Engineer: The target is a cupin domain-containing protein from Mycobacteriales.

Target sequence: MANPSNESWTLLTGLANSYPGDAEAISHHPYRIPRTDDQRAVPNLKVIERLDGATVVRLAFRPGDSMADHTAPSPILIFGQVGEIAVTISNDDGETSTVSLEPGTALHIAARKVHSLSADNPATATLVILQAD

Starting minibinder: SLSNLSPEEKEKLFEEIAEAIEKNPSLFSEDFISLFREARRLFKESGGKSLEAQYLLGVLRAQVKAALQ

Here is the predicted structure of the unmutated complex.
Amino acid sequence: MANPSNESWTLLTGLANSYPGDAEAISHHPYRIPRTDDQRAVPNLKVIERLDGATVVRLAFRPGDSMADHTAPSPILIFGQVGEIAVTISNDDGETSTVSLEPGTALHIAARKVHSLSADNPATATLVILQAD
Amino acid sequence: SLSNLSPEEKEKLFEEIAEAIEKNPSLFSEDFISLFREARRLFKESGGKSLEAQYLLGVLRAQVKAALQ
Repeated sequence: MANPSNESWTLLTGLANSYPGDAEAISHHPYRIPRTDDQRAVPNLKVIERLDGATVVRLAFRPGDSMADHTAPSPILIFGQVGEIAVTISNDDGETSTVSLEPGTALHIAARKVHSLSADNPATATLVILQAD
Repeated sequence: SLSNLSPEEKEKLFEEIAEAIEKNPSLFSEDFISLFREARRLFKESGGKSLEAQYLLGVLRAQVKAALQ
């Protein structure tokens, strides 16, 4: 279903959806289900909307899902919705800090900072990729 | 890091992901492949300037590395 919208606004719905819907696609991937020795599960990433100045992505974590270290070319906001997500951010000196992204909190990550995400329990978050200059 | 790469070098990374998917089709869901194709399209259409495509390149590359480890 499409989000309600007109020329002035868009209502973003389904941001906290995790199970059973979109998470099933990840859970049925045969090589994404951890083998006992090496494989890690990855979260579901779904682009919800591409808006003027922002792209909105839902992240849905099964227990043990992680996103490995990566960077963004622009600042991002990550809003915690369901469950808890551990976000680890590295500074330019390689020192790391870990922040718990809980429901009702949001994390701003500056451009080009290395970060990773993981969840021990089912969790969702909304990622906003800022496309401002 | 990706931020120091030229658009040409970033396109090479998209090609490496495409090759990894082709060599290992059972490791990647249809949703993952669709996301990759869309990110690559956005990157090409923007002449390498789309911040969304650049962010997704970083995410997709990290996930391919994790899947292949």

Analyst: All structures and binding outcomes here come from computation, not experimental measurement.

Engineer: The first step is binder Tyr55 to Thr. What does the tyrosine touch, and what happens?

Analyst: From helix 3, it hydrogen-bonds to target His70 and lies against Ala72, Ile76, Leu127 and Ile129. Predicted affinity is about unchanged, so the starting design remains the baseline. Threonine keeps target Ala72 and Ile129, and the binder shifts, bringing its Leu56 against target Ile129, which may compensate.

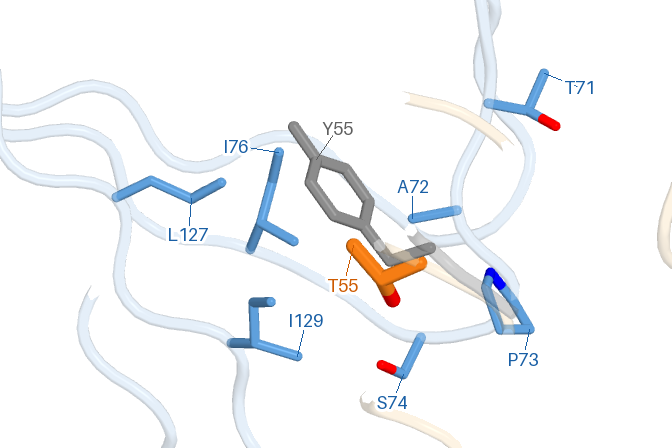
Binder Tyr55 to Thr, with the old side chain gray, the new one orange, and target residues including Ala72 and Ile129 blue. Throughout, dashed lines are the polar contacts of just the one model drawn; the text counts only contacts that most of the models share.

Engineer: What about Ser3 to Tyr? This binder loop residue rests against target Arg112.

Analyst: It is about level by the score and is not kept. The tyrosine hydrogen-bonds to target Thr71 and adds contact with Ala72 and Pro73. These contacts don't explain the lack of gain.

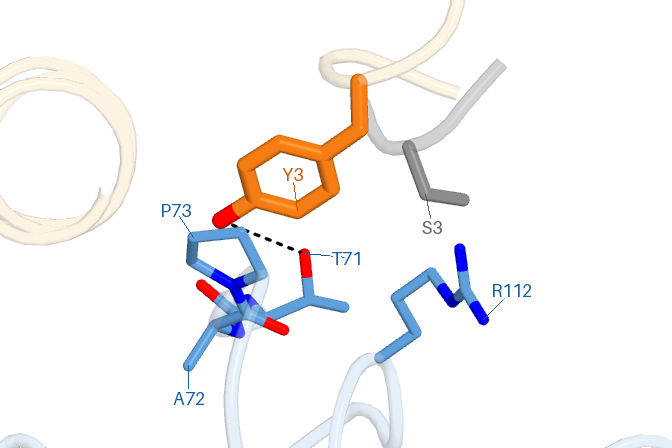
Binder Ser3 to Tyr, beside target Thr71, Ala72, Pro73 and Arg112.

Engineer: And Arg61 to Phe, on binder helix 3, with no consistent target contact?

Analyst: Predicted binding hardly moves, and the baseline stays. The pose shifts, but phenylalanine doesn't engage the target either, which probably accounts for the indifference.

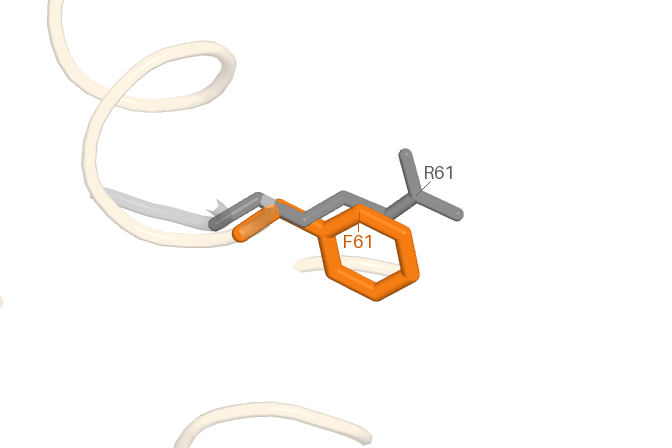
Binder Arg61 to Phe, with no target residue near enough to draw.

Engineer: Next come binder Phe28 to Gln, Phe32 to Glu and Val59 to Leu. Only Val59 steadily touches the target, at Met67 and His70.

Analyst: Together they are expected to hurt, and the model cannot place the binder reliably. Polar replacements for the phenylalanines might disturb its fold, or leucine might crowd the interface; the effects can't be separated.

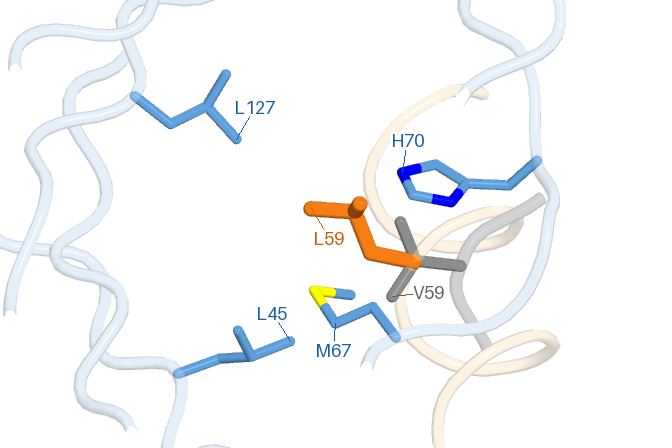
Binder Val59 to Leu, near target Leu45, Met67, His70 and Leu127.

Engineer: How about binder Phe32 to Trp, Gln54 to Asp and Gly58 to Gln?

Analyst: Phe32 has no regular partner, Gln54 leans on target Pro73, and Gly58 grazes target His70. Predicted affinity falls sharply, with no dependable pose. Added bulk or the new charge could be responsible.

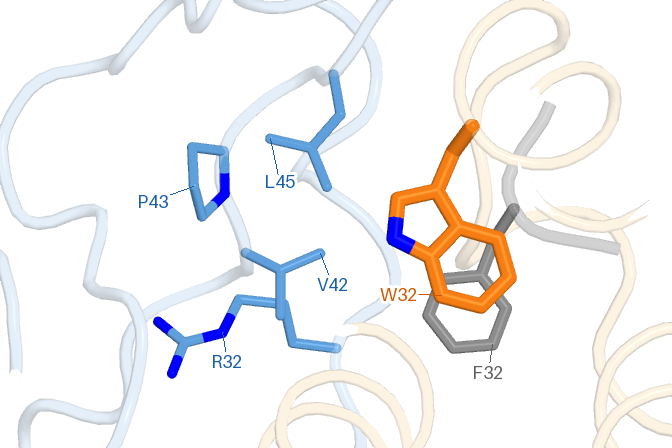
Binder Phe32 to Trp, with target Arg32, Val42, Pro43 and Leu45.

Engineer: Binder Gln63, on helix 3, only brushes target Val42, Pro43 and Leu45. What does Gln63 to Ile do?

Analyst: The design is less likely to bind, by the model, and its placement is uncertain. Although those neighbours are nonpolar, a beta-branched side chain may fit this helical site less well than flexible glutamine.

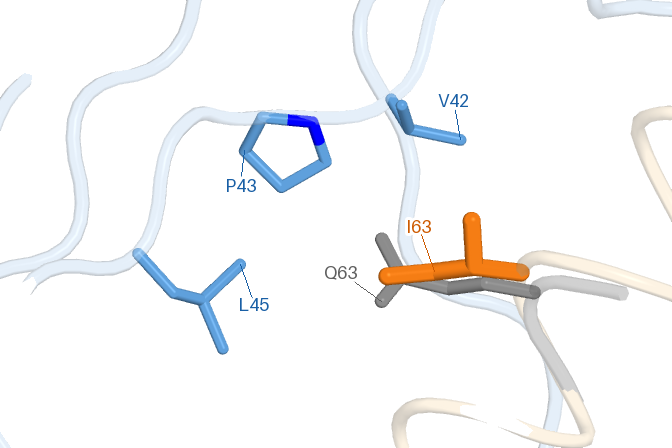
Binder Gln63 to Ile, beside target Val42, Pro43 and Leu45.

Engineer: Now binder Phe28 to Val, Asp31 to Glu and Tyr55 to Ala.

Analyst: Phe28 lacks steady contact, Asp31 skims target Asn44, and Tyr55 spans target His70 and its nonpolar neighbours. The combination is inferior by the score, without a trustworthy pose. Alanine may leave too little side chain at 55, but the other edits could contribute.

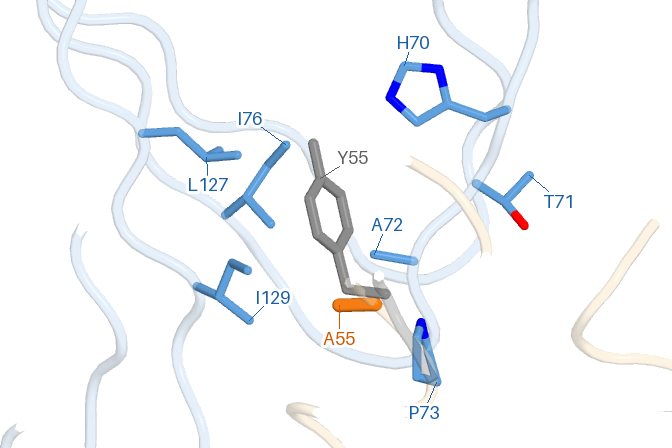
Binder Tyr55 to Ala, among target His70, Ala72, Ile76, Leu127 and Ile129.

Engineer: What if binder Tyr55 to Asp comes with Ser26 to Asn and Ala67 to Thr?

Analyst: Tyr55 has those same partners, while Ser26 just reaches target Pro30, and Ala67 target Gln39. Predicted affinity falls, and the arrangement is unresolved. Burying a carboxylate near target Leu127 and Ile129 is plausibly costly, though this step doesn't isolate it.

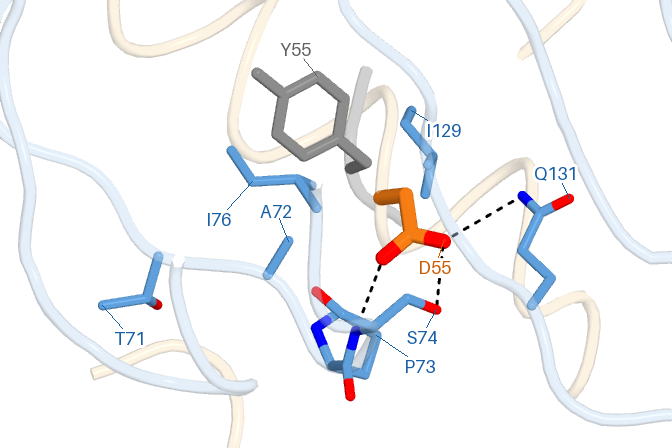
Binder Tyr55 to Asp, near target Ala72, Pro73, Ile76 and Ile129.

Engineer: And Leu27 to Glu? That binder loop residue lightly touches target Tyr31, Arg32 and Gln39.

Analyst: It is expected to make little difference, so the baseline stands. In a shifted pose, binder Gln63 gains a hydrogen bond to the backbone of target Pro43. The glutamate only grazes target Arg40, probably too loosely for the opposite charges to matter.

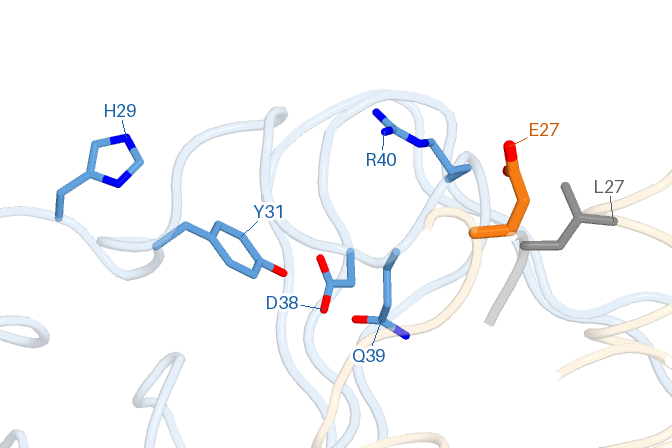
Binder Leu27 to Glu, with target Tyr31, Gln39 and Arg40.

Engineer: Next is Gly58 to Ser, where binder helix 3 passes close to target His70.

Analyst: Predicted affinity rises, and this becomes the baseline. Serine hydrogen-bonds to the backbone of target Thr71. The pose adjusts so that binder Tyr55 also meets Thr71, while binder Ser3 eases off target Arg112. A small hydroxyl side chain seems suited to reaching that backbone without crowding it.

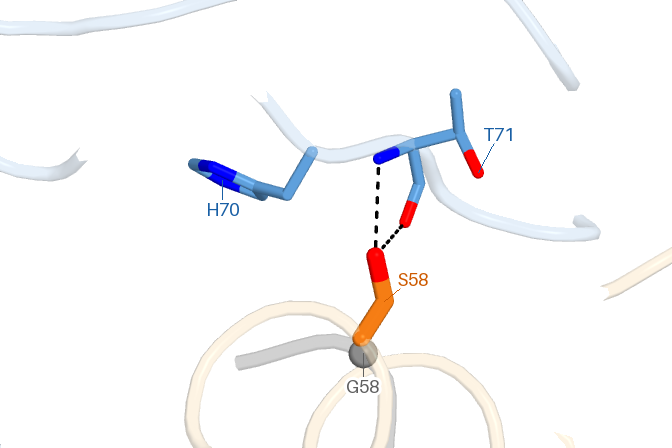
Binder Gly58 to Ser, beside target His70 and Thr71.

Engineer: On that baseline, what about binder Leu35 to Glu, Glu52 to Ala, Tyr55 to Phe and Ala62 to Tyr?

Analyst: Leu35 sits against target Leu45, and Ala62 against target Ala68. Glu52 forms a salt bridge with target Arg50 and a hydrogen bond with Thr55, while binder Tyr55 hydrogen-bonds to target His70 and His115. The variant is far inferior by the score and has no reliable pose. Lost polar bonds, charge beside a leucine and extra bulk are all possible causes.

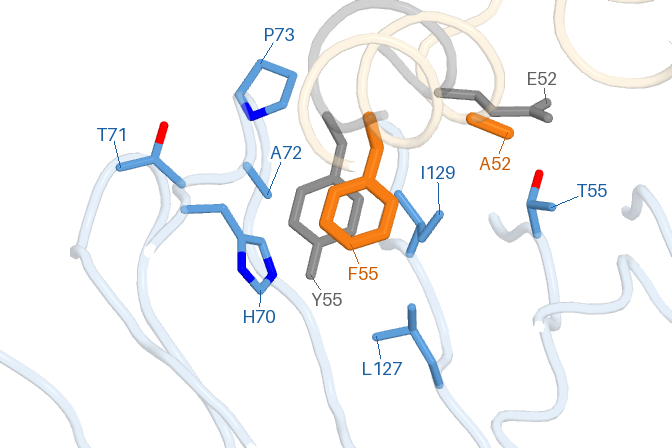
Binder Tyr55 to Phe and Glu52 to Ala, near target Thr55, His70, Leu127 and Ile129.

Engineer: Then binder Leu27 to Val, Glu52 to Asn and Ala66 to Asp?

Analyst: Leu27 now rests on target Gln39, Glu52 holds target Arg50 and Thr55, and Ala66 has no lasting contact. These edits are expected to hurt badly, and the model finds no convincing placement. Asparagine may give up the salt bridge with little in return, but its share is unknown.

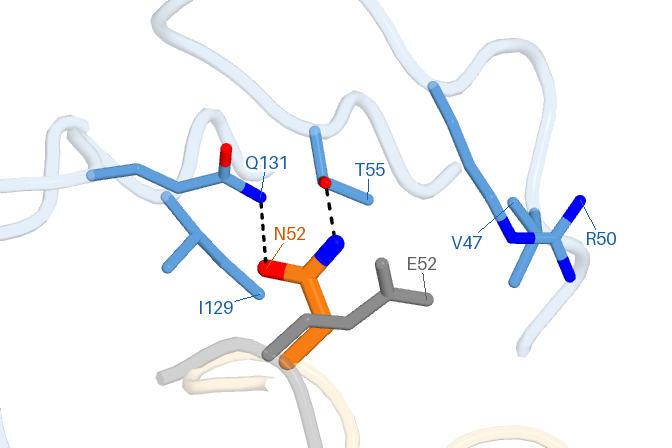
Binder Glu52 to Asn, with target Val47, Arg50, Thr55 and Ile129.

Engineer: Now binder Ser3 to His, Ser29 to Asp and Ala66 to Arg. Ser3 skims target Arg112, and the others have no steady partners.

Analyst: This design is more likely to bind, by the model, and all three edits enter the baseline. His3 hydrogen-bonds to target Thr71 and lies along Ala72 and Pro73. Asp29 hydrogen-bonds to target Tyr19 and Asn44, and Arg66 to target Ser66. Binder Asp31 also gains a salt bridge with target Lys46. The wider polar network may explain the gain. Tyrosine at position 3 makes similar contacts without benefit, so histidine can't simply take the credit.

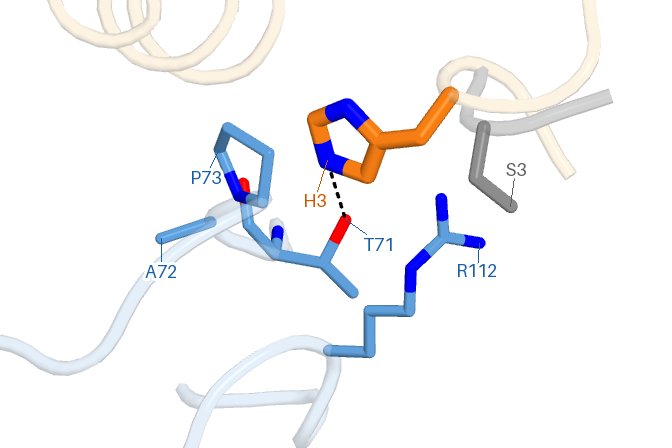
Binder Ser3 to His, beside target Thr71, Ala72, Pro73 and Arg112.

Engineer: What follows from binder Asn4 to Met, Asp31 to Asn, Tyr55 to Gln and Ala62 to Gln?

Analyst: Asn4 brushes target Arg112, Asp31 engages target Asn44 and Lys46, Tyr55 occupies its site by target His70, and Ala62 meets target Ala68. Predicted affinity falls steeply, leaving the pose in doubt. Neutralising Asp31 or replacing the aromatic ring with an amide might contribute.

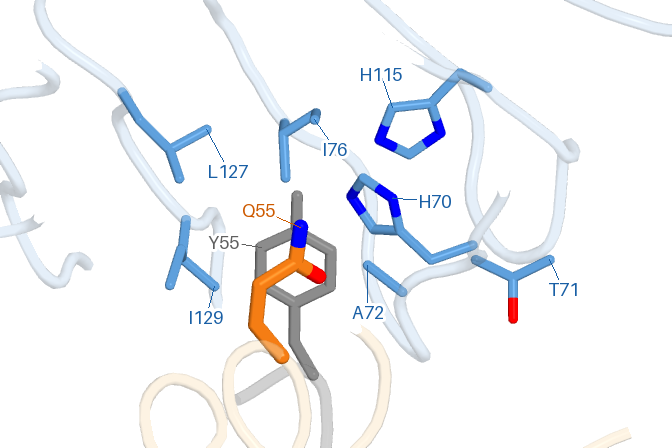
Binder Tyr55 to Gln, among target His70, His115, Leu127 and Ile129.

Engineer: And Leu51 to Ala alone? On binder helix 3, the leucine contacts target Pro73 and Gln131.

Analyst: That is inferior by the score. Alanine scarcely reaches target Pro73 and Ser74, and binder His3 loses a hydrogen bond to target Thr71. Leucine's nonpolar bulk likely provides packing that the contacts gained elsewhere don't replace.

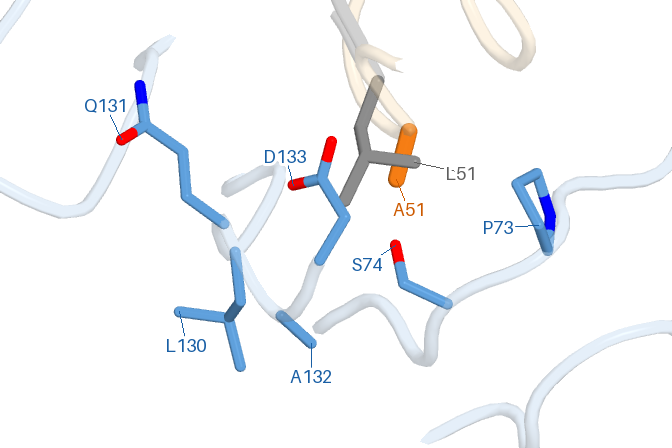
Binder Leu51 to Ala, near target Pro73, Ser74 and Gln131.

Engineer: How does binder Tyr55 to Thr fare on this baseline? The tyrosine bonds to target His70 and His115, with Ala72, Leu127 and Ile129 among its neighbours.

Analyst: Predicted affinity holds about steady, and tyrosine stays. Threonine keeps target Ala72 and Ile129. Binder His3 loses target Thr71, but binder Gln54 gains target Pro73 and binder Ala62 gains target His70, perhaps balancing the losses.

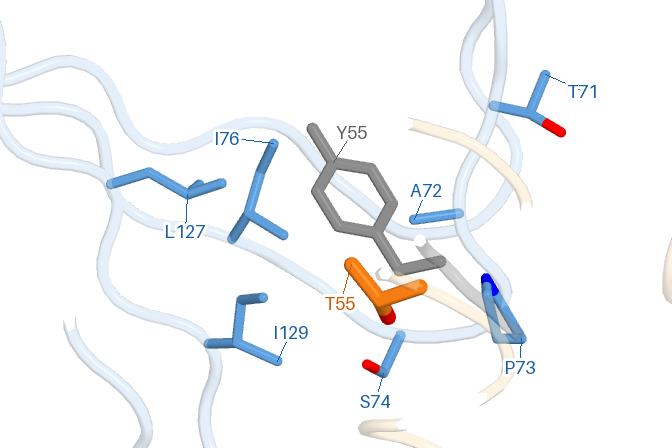
Binder Tyr55 to Thr, with target Ala72, Ile76, Leu127 and Ile129.

Engineer: Next are binder Ser26 to Glu, Leu42 to Tyr, Glu52 to Trp and Gln54 to Lys.

Analyst: Ser26 has no stable contact, Leu42 touches target Arg50, Glu52 pairs with target Arg50 and Thr55, and Gln54 grazes target Pro73. The result is superior by the score and becomes the baseline. Trp52 settles against target Leu45, Val47, Val57 and Ile129. Tyr42 keeps target Arg50, Lys54 rests on target Pro73, and Glu26 remains unengaged. The pose shifts, and binder Asp29 and Asp31 lose their bonds to target Asn44, along with Asp31's salt bridge. Covering those nonpolar strand residues plausibly outweighs the lost polar bonds, although tryptophan is not tested alone.

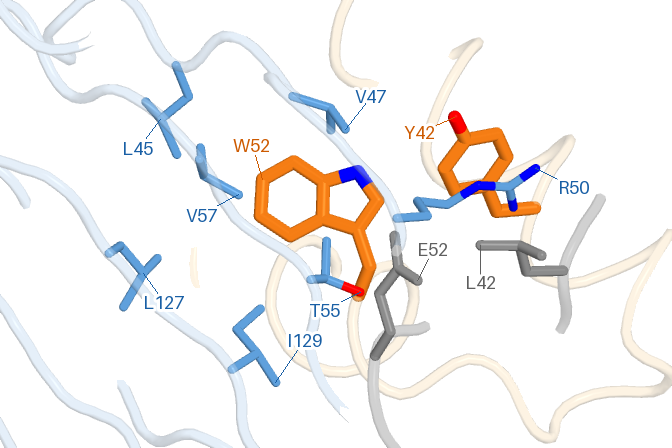
Binder Glu52 to Trp and Leu42 to Tyr, near target Leu45, Val47, Arg50, Val57 and Ile129.

Engineer: And binder Tyr55 to Thr here? The tyrosine now touches target Met67, Ala72, Leu127 and Ile129, and hydrogen-bonds to His70.

Analyst: The design is far less likely to bind, by the model, and no clear pose emerges. The same edit is neutral on two earlier baselines, so its cost depends on context. Perhaps this arrangement cannot readjust around a smaller side chain.

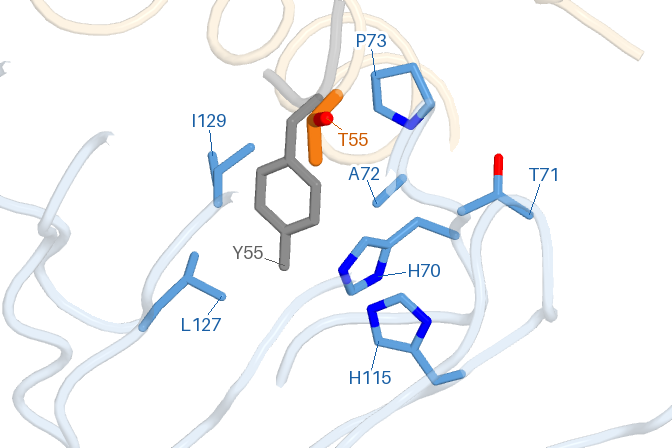
Binder Tyr55 to Thr, laid onto the baseline's pose, with target His70, Ala72, Leu127 and Ile129.

Engineer: Which design is best overall?

Analyst: The one carrying Ser3 to His, Ser26 to Glu, Ser29 to Asp, Leu42 to Tyr, Glu52 to Trp, Gln54 to Lys, Gly58 to Ser and Ala66 to Arg. It is far superior to the start by the score, with a confidently predicted interface.

Final sequence: SLHNLSPEEKEKLFEEIAEAIEKNPELFDEDFISLFREARRYFKESGGKSLWAKYLLSVLRAQVKRALQ

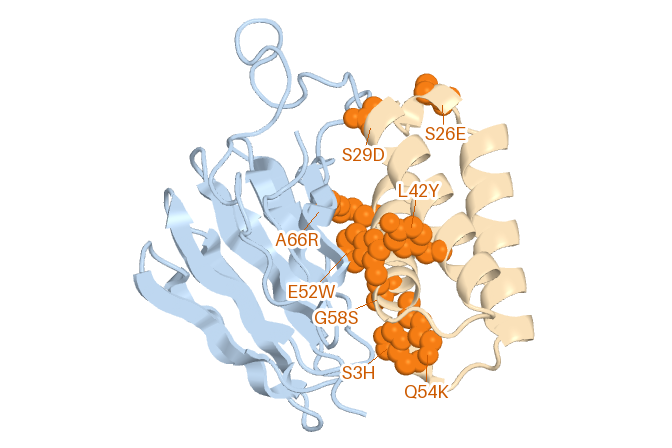
The final complex, with the target pale blue, the binder pale orange, and side chains that differ from the start as orange spheres.

Engineer: So what does this target want from a binder?

Analyst: The predictions favor a nonpolar centre on binder helix 3: leucine at 51 against target Pro73, tryptophan at 52 over the hydrophobic strands, and tyrosine at 55 combining packing with a hydrogen bond to target His70. Binder Leu35, Val59 and Ala62 extend that surface. Serine at 58, bonding to the backbone of target Thr71, is the only edit expected to help on its own evidence.

Around that centre they favor polar partners, each introduced within a group: binder His3 for target Thr71, and binder Arg66 for target Ser66 and the Arg40 backbone. They disfavor alanine at 51, isoleucine at 63 and, in the final setting, threonine at 55. Acidic residues at 35 or 55 and bulky ones at 58 or 62 also look risky, though that evidence comes only from combined edits.